# Fitting a nanobody to a phage tail terminator protein

The starting design is a nanobody that sits across several strands and their neighboring loops on a phage tail terminator family protein from Weissella cibaria. Every structure and outcome here is computed, and none has been measured.

Target: MDIASVVATTLKRLFPGVPVNRETQADGSFTMPSFFVSELETQATSKPNEEQMRRYNFNVVYLLDPNGPQAEQNALAKDVILSQMDYLTDESGKELYKTKGLTTDINDGDLSISFYVQVRMQKESGAPFDEGQMTHKEGLKDG

Starting nanobody: QVQLQESGGGLVQPGGSLRLSCAASGTIKNSILLGWYRQAPGKERELVASILNTGGTAYAESVEGRFTISRDNVKNTLYLQMNSLKPEDTAMYYCRDHFRRSWGQGTQVTVSS

Computed backbone of the complex, before any changes:
């Protein structure tokens, strides 16, 4: 399960032309503006019926273009995130993951974005079943 | 989160050089993105330079070619080498860990004859 890839795909869709860099790819090359996605600790809770609930936590930093108006860039990016990132979508657009605890903070030139995603897993296989896809198919389009 | 402490500022003539340091009270080895900002009197704080944990860098156009950001993950220190300083570089300079959202207290750089 690579939820970080879904985060990156969603950000690329919302901000065309803005690179999205993942912590694990740390290739040393980047431009401005860009997003940097950090996976935080993943939490797991065992459930009956050999199920597991996983909480994937993320922190995202928007690094603005210092050669343009800085406060406006952060404010615009913040508005796009808050208005349009209730759900993460994969490249196909068929899987939706609800962002939870979505918060933003602009602190003297930085925009930081925090949220988590919950996924129900079948233990021993590590494969998701129903949690994200049920939400994708049934409820997430309404919200 | 760790404390950040800037040092190395001072008064310098135009064309001069300074090296700023930012000491962290804890490890920066896992700090993905570090940066330097500055704030001139009457202006908003602005991004000057950023550096990845892998060494990739990015600079504001106004300082590119004159300033060099670097990091020492063993000493937990971020640096800004400032060359060919101009009066418009006069500002309070702050270091930042972008993901930990930490600021230092700043170090003053003043460029005047």
């Amino acid at each position: 399960m690579d939820i970080a890839s879904v985060v990156a795909t969603t950000l690329k869709r919302l901000f065309p032309g803005v690179p999205v860099n993942r912590e694990t790819q740390a290739d040393g090359s980047f431009t401005m503006p860009s997003f940097f996605v950090s996976e935080l600790e993943t939490q797991a809770t065992s459930k009956p019926n050999e199920e597991q609930m996983r909480r994937y936590n993320f922190n995202v930093v928007y690094l603005l273009d210092p050669n343009g108006p800085q406060a406006e860039q952060n404010a615009l990016a913040k508005d796009v995130i808050l208005s349009q990132m209730d759900y993460l979508t994969d490249e196909s657009g068929k899987e939706l993951y609800k962002t939870k605890g979505l918060t933003t903070d602009i602190n003297d030139g930085d925009l930081s974005i925090s949220f988590y995603v919950q996924v129900r897993m079948q233990k021993e296989s590590g494969a998701p079943f129903d949690e994200g896809q049920m939400t994708h198919k049934e409820g997430l389009k309404d919200g | 989160q760790v404390q950040l402490q800037e040092s190395g500022g001072g008064l310098v003539q135009p064309g001069g050089s300074l090296r700023l340091s930012c000491a962290a009270s804890g490890t920066i080895k896992n700090s993905i993105l570090l940066g330097w900002y500055r704030q001139a009197p009457g202006k908003e704080r602005e991004l000057v330079a950023s550096i990845l944990n892998t060494g990739g860098t990015a600079y504001a156009e106004s300082v590119e070619g004159r300033f060099t950001i670097s990091r020492d993950n063993v000493k937990n220190t971020l640096y800004l080498q400032m060359n060919s300083l101009k009066p418009e570089d006069t500002a309070m300079y702050y270091c930042r860990d972008h993901f930990r959202r930490s600021w230092g207290q700043g170090t003053q750089v003043t460029v005047s004859s």

Numbering runs sequentially along each chain, without an antibody scheme. The nanobody's first binding loop, CDR1, meets target Glu23, Phe36 and Leu63. CDR2 lies along the target loop around Phe30, while CDR3 reaches from the strands to the target's acidic Asp105 and Asp110. Framework residues also make contact. Each variant is compared with the baseline, the best design so far.

## CDR1 and the flank of CDR2

Problem: Binder Leu33, in CDR1, rests against target Phe36 and Leu63. What happens with L33G?

Solution: The swap is predicted to be damaging and is dropped. No reliable bound arrangement emerges. Glycine has no side chain, so it probably leaves this hydrophobic patch uncovered.

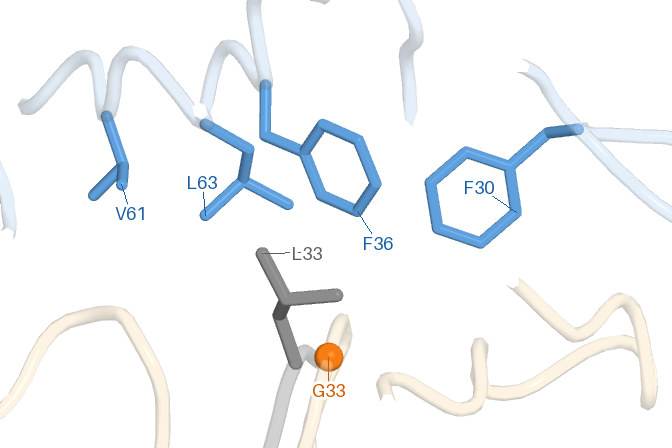
L33G beside target Phe30, Phe36 and Leu63, with the old side chain gray, the new residue orange and target residues blue. Here and below, any dashes link polar atoms that lie close in one sampled model; only those that persist from model to model count as bonds in the text.

Problem: Next door, binder Ile32 touches target Glu23. How does I32L fare?

Solution: It scores level with the baseline and is not kept. Leucine touches target Glu23 and Ser38, but rearranging a hydrophobic side chain of the same size seems to matter little.

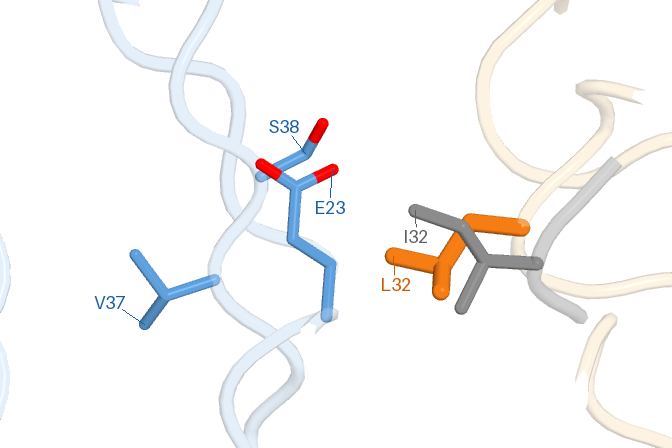
I32L with target Glu23, Val37 and Ser38.

Problem: In CDR2, binder Thr57 only grazes target Gly28 and Phe30. What does T57F do?

Solution: This variant scores above the baseline and replaces it. Phe57 lies against target Gly28 and Ser29, and its backbone hydrogen-bonds to those of Gly28 and Phe30. The ring cannot make those bonds itself, but may help the loops settle together.

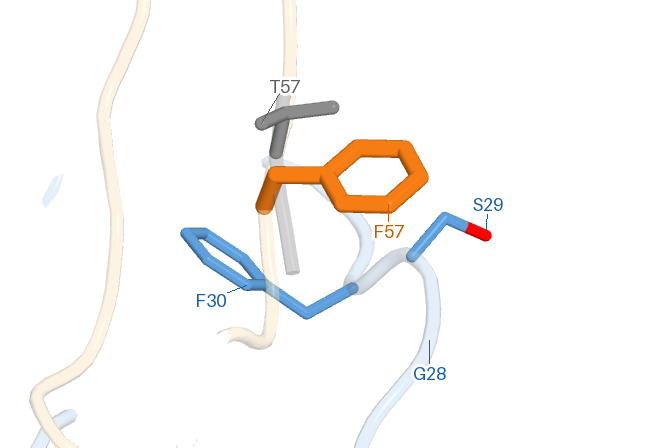
T57F with target Gly28, Ser29 and Phe30.

Problem: Binder Ile32 still leans on target Glu23. What follows from I32F?

Solution: The swap is predicted to be advantageous and joins the baseline. Phe32 contacts target Arg22, Glu23 and Phe36, although binder Phe57 loses its bond to Gly28. A broad ring probably covers surface that neither isoleucine nor leucine can span.

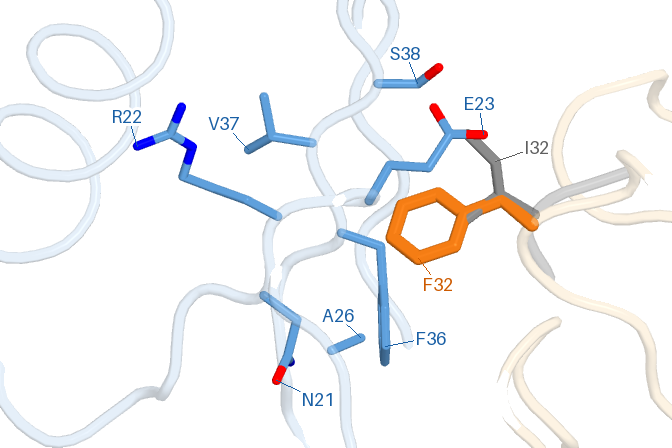
I32F among target residues including Arg22, Glu23 and Phe36.

Problem: Binder Leu33 now touches target Phe30, Phe36 and Leu63. How does L33F compare?

Solution: It scores far below the baseline, so leucine stays. The complex cannot be modelled with confidence, leaving no contacts to inspect. The rigid ring may be too bulky for this space.

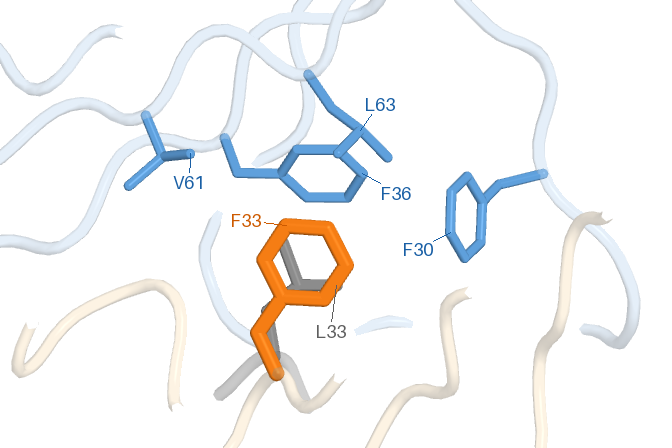
L33F with target Phe30, Phe36, Val61 and Leu63.

## CDR2 along the target's Phe30 loop

Problem: Binder Thr54 touches target Ala26 and hydrogen-bonds to its backbone. What is the effect of T54N?

Solution: The swap is predicted to be tolerated, with no clear gain, and is not adopted. Asn54 gives up the packing but keeps the hydrogen bond, which may be the more useful interaction.

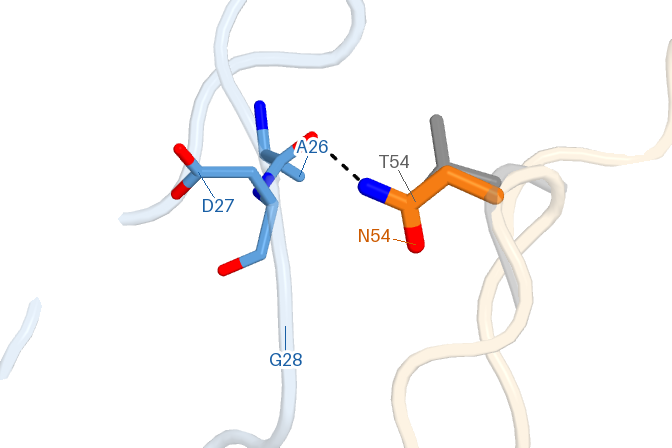
T54N with target Ala26, Asp27 and Gly28.

Problem: T54I puts a hydrocarbon side chain in place of that same threonine beside target Ala26. Where does it score?

Solution: It scores below the baseline and is set aside. Ile54 touches target Gln25, Ala26 and Asp27 but loses the hydrogen bond. Wider contact apparently cannot replace a polar partner for this stretch of backbone.

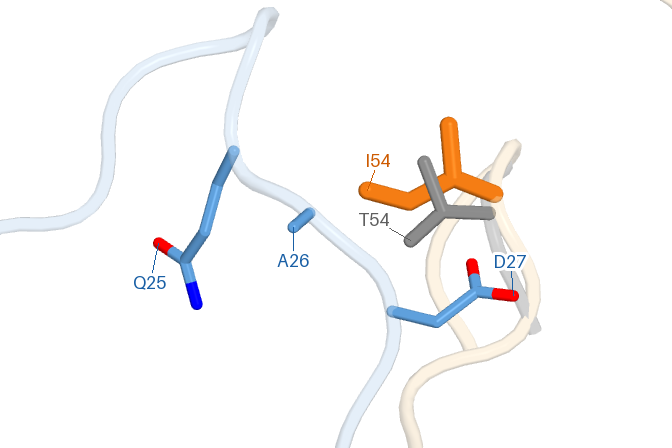
T54I with target Gln25, Ala26 and Asp27.

Problem: Binder Ser50, at the base of CDR2, sits against target Phe30. What comes of S50F?

Solution: The swap is predicted to be severely damaging and is discarded. The nanobody has no dependable placement, plausibly because a ring cannot fit where the small serine sits.

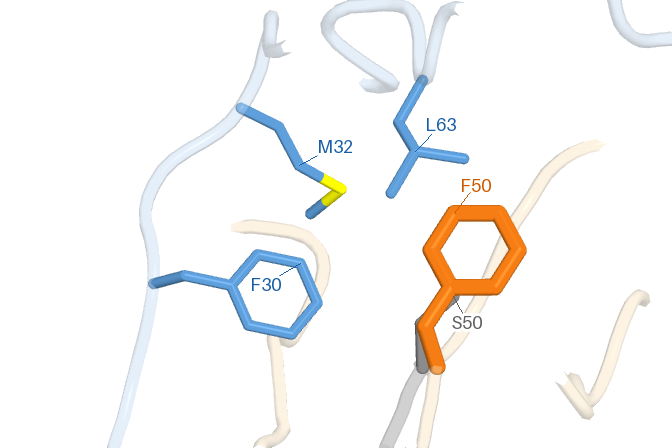
S50F with target Phe30, Met32 and Leu63.

## The strand surface around target Phe36

Problem: Binder Leu33 lies among target Phe30, Phe36 and Leu63. What if it becomes glutamine, in L33Q?

Solution: The variant scores far below the baseline and is dropped. No trustworthy complex is obtained. Glutamine is near leucine in size, but burying its amide among hydrophobic groups is probably costly. Together, the swaps here suggest that both size and nonpolar character matter.

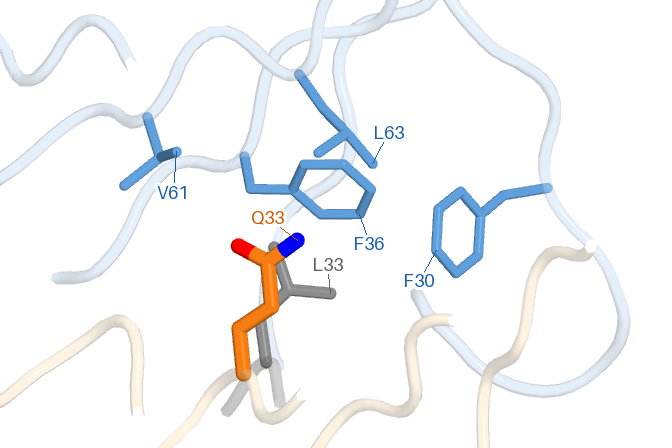
L33Q with target Phe30, Phe36, Val61 and Leu63.

Problem: In CDR3, binder Phe99 covers target Phe36, Ser38, Asn59, Val60 and Val61. How does the design respond to F99W?

Solution: The swap is predicted to be highly damaging, and phenylalanine remains. Trp99 keeps target Ser38 and Asn59 and reaches Leu40, but leaves Phe36, Val60 and Val61. The larger ring seems to be displaced from the hydrophobic patch.

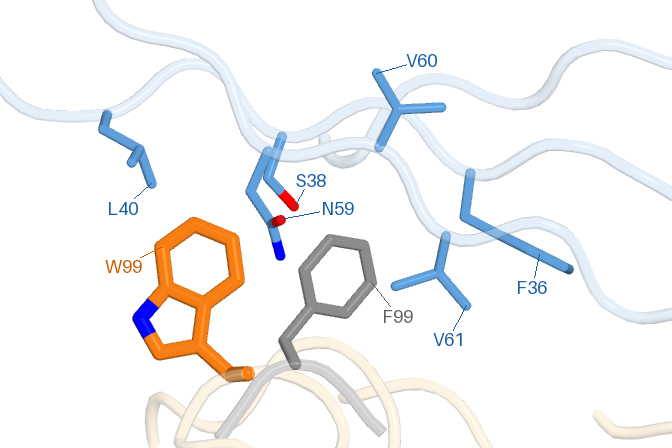
F99W with target Phe36, Ser38, Leu40, Asn59, Val60 and Val61.

## CDR2 and the target from Gln25 to Met32

Problem: Binder Leu52 contacts target Ala26, Phe30 and Phe36. What does L52M change?

Solution: Scoring above the baseline, this variant takes its place. Met52 retains both target rings and touches Gln25 instead of Ala26. Its flexible, unbranched chain may follow the surface more closely while staying hydrophobic.

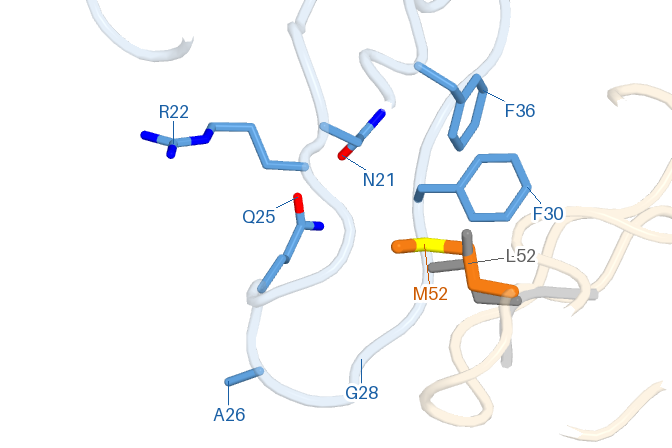
L52M among target residues including Gln25, Ala26, Phe30 and Phe36.

Problem: Binder Phe57 rests on target Ser29 and shares a backbone hydrogen bond with Phe30. What happens on reverting it with F57T?

Solution: The reversal is predicted to be tolerated, scoring about the same, and the baseline keeps Phe57. Thr57 only brushes target Ser29 and Phe30. The contacts do not explain why the ring's earlier advantage has faded, though the intervening swaps may make it dispensable.

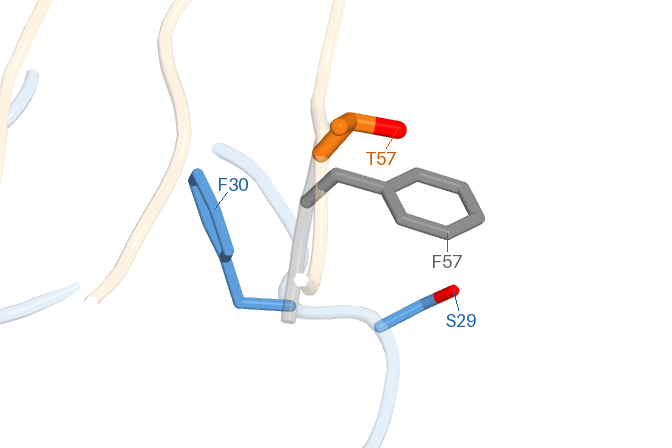
F57T with target Ser29 and Phe30.

Problem: Binder Ala58 nestles against target Phe30 and Met32. How does adding a hydroxyl with A58S turn out?

Solution: It scores below the baseline and is not kept. Ser58 holds both contacts and adds a hydrogen bond to the Phe30 backbone, while binder Leu33 loses touch with that target residue. The new bond may not repay the cost of stripping water from a hydroxyl and disturbing nearby packing.

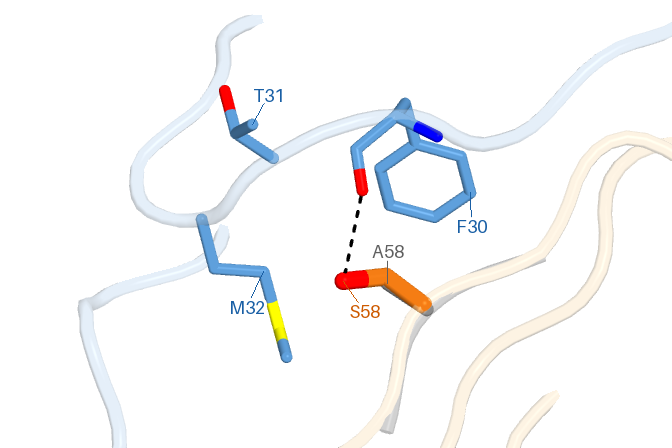
A58S with target Phe30, Thr31 and Met32.

Problem: With Met52 in the binder, Thr54 only skims target Glu23, Gln25, Ala26 and Asp27. What does T54N do in this setting?

Solution: Here it is predicted to be advantageous and enters the baseline. Asn54 hydrogen-bonds to the backbones of target Gln25 and Asp27. Earlier it merely preserved a bond that threonine already made, whereas now it supplies missing ones, which probably explains the different outcome.

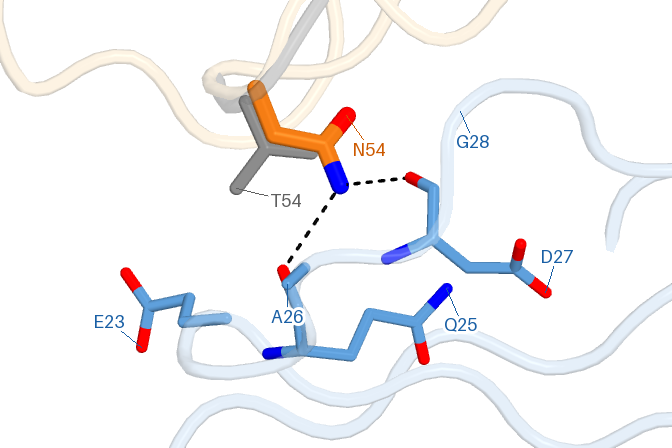
T54N with target Glu23, Gln25, Ala26, Asp27 and Gly28.

Problem: Binder Ser50 remains against target Phe30. What results from removing its hydroxyl with S50A?

Solution: The variant scores on a par with the baseline, which keeps serine. Ala50 still touches Phe30, while some hydrogen bonds rearrange elsewhere. Alongside S50F, this suggests that small size matters more than the hydroxyl.

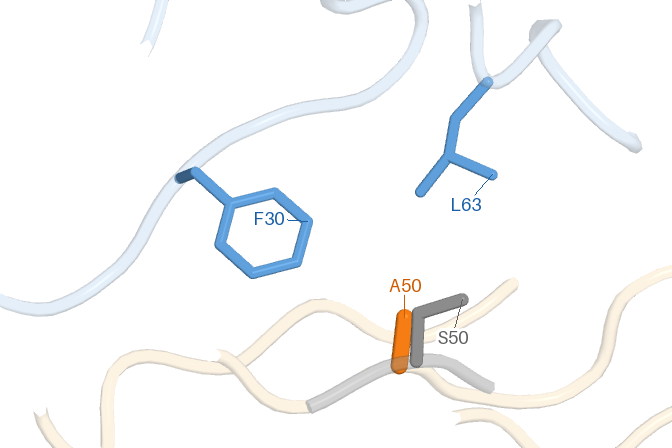
S50A with target Phe30 and Leu63.

## Polar contacts at target Asp110 and Glu23

Problem: Binder His98, in CDR3, lies on target Val61 and Leu63 and hydrogen-bonds to Asp110. How does H98Y fare?

Solution: The swap is predicted to be tolerated but brings no gain, so histidine stays. Tyr98 touches the same target residues without the hydrogen bond. Either ring may cover this surface adequately.

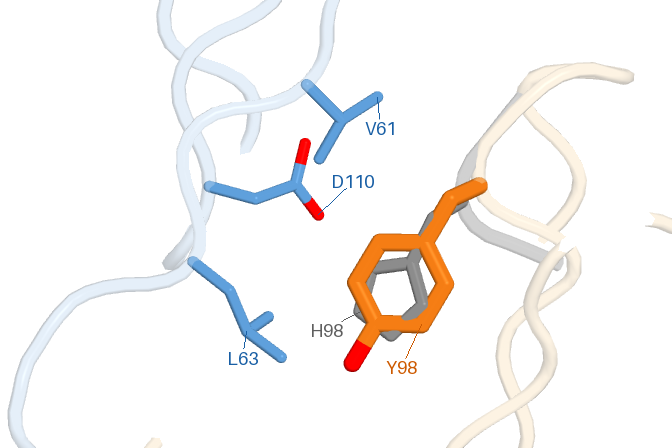
H98Y with target Val61, Leu63 and Asp110.

Problem: Binder Asn53, in CDR2, hydrogen-bonds to the backbone of target Glu23. What is the effect of N53S?

Solution: It scores about even with the baseline and is not carried forward. The shorter serine makes no lasting target contact, suggesting that this bond contributes little.

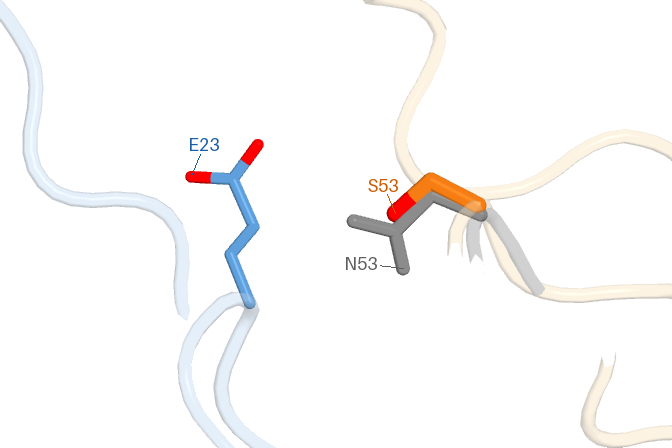
N53S with target Glu23.

## The whole interface

The best design carries I32F, L52M, T54N and T57F. It scores far above the starting nanobody, and its interface is predicted with confidence.

Final nanobody: QVQLQESGGGLVQPGGSLRLSCAASGTIKNSFLLGWYRQAPGKERELVASIMNNGGFAYAESVEGRFTISRDNVKNTLYLQMNSLKPEDTAMYYCRDHFRRSWGQGTQVTVSS

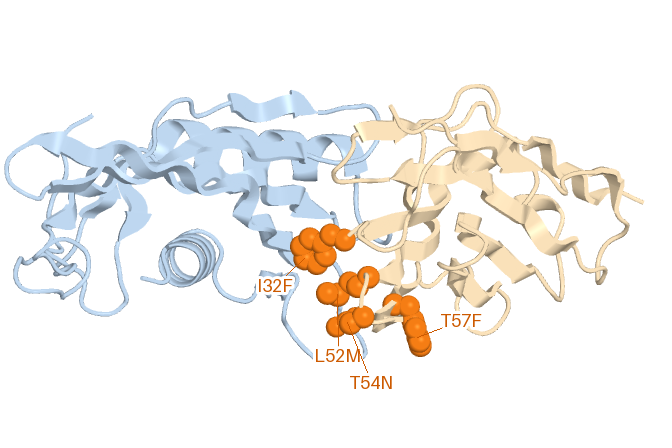
The final complex, with the target pale blue, the binder pale orange and side chains that differ from the start as orange spheres.

The predictions favor a closely fitted hydrophobic cover for target Phe30, Phe36, Val61 and Leu63. On the binder, that means leucine at 33, phenylalanine at 32 and 99, flexible methionine at 52, a small residue at 50 and alanine at 58. Beside this patch, they favor a polar side chain at 54 that can reach the target's loop backbone, with asparagine preferred once Met52 is present.

Binder positions 53, 57 and 98 appear more forgiving in the later designs. Binder Arg96 and Arg101 form modelled salt bridges with the target's acidic edge, though no swap tests them. The predictions argue against glycine, glutamine or phenylalanine at 33, added bulk at 50 or 99, a hydroxyl at 58 and a purely hydrophobic side chain at 54.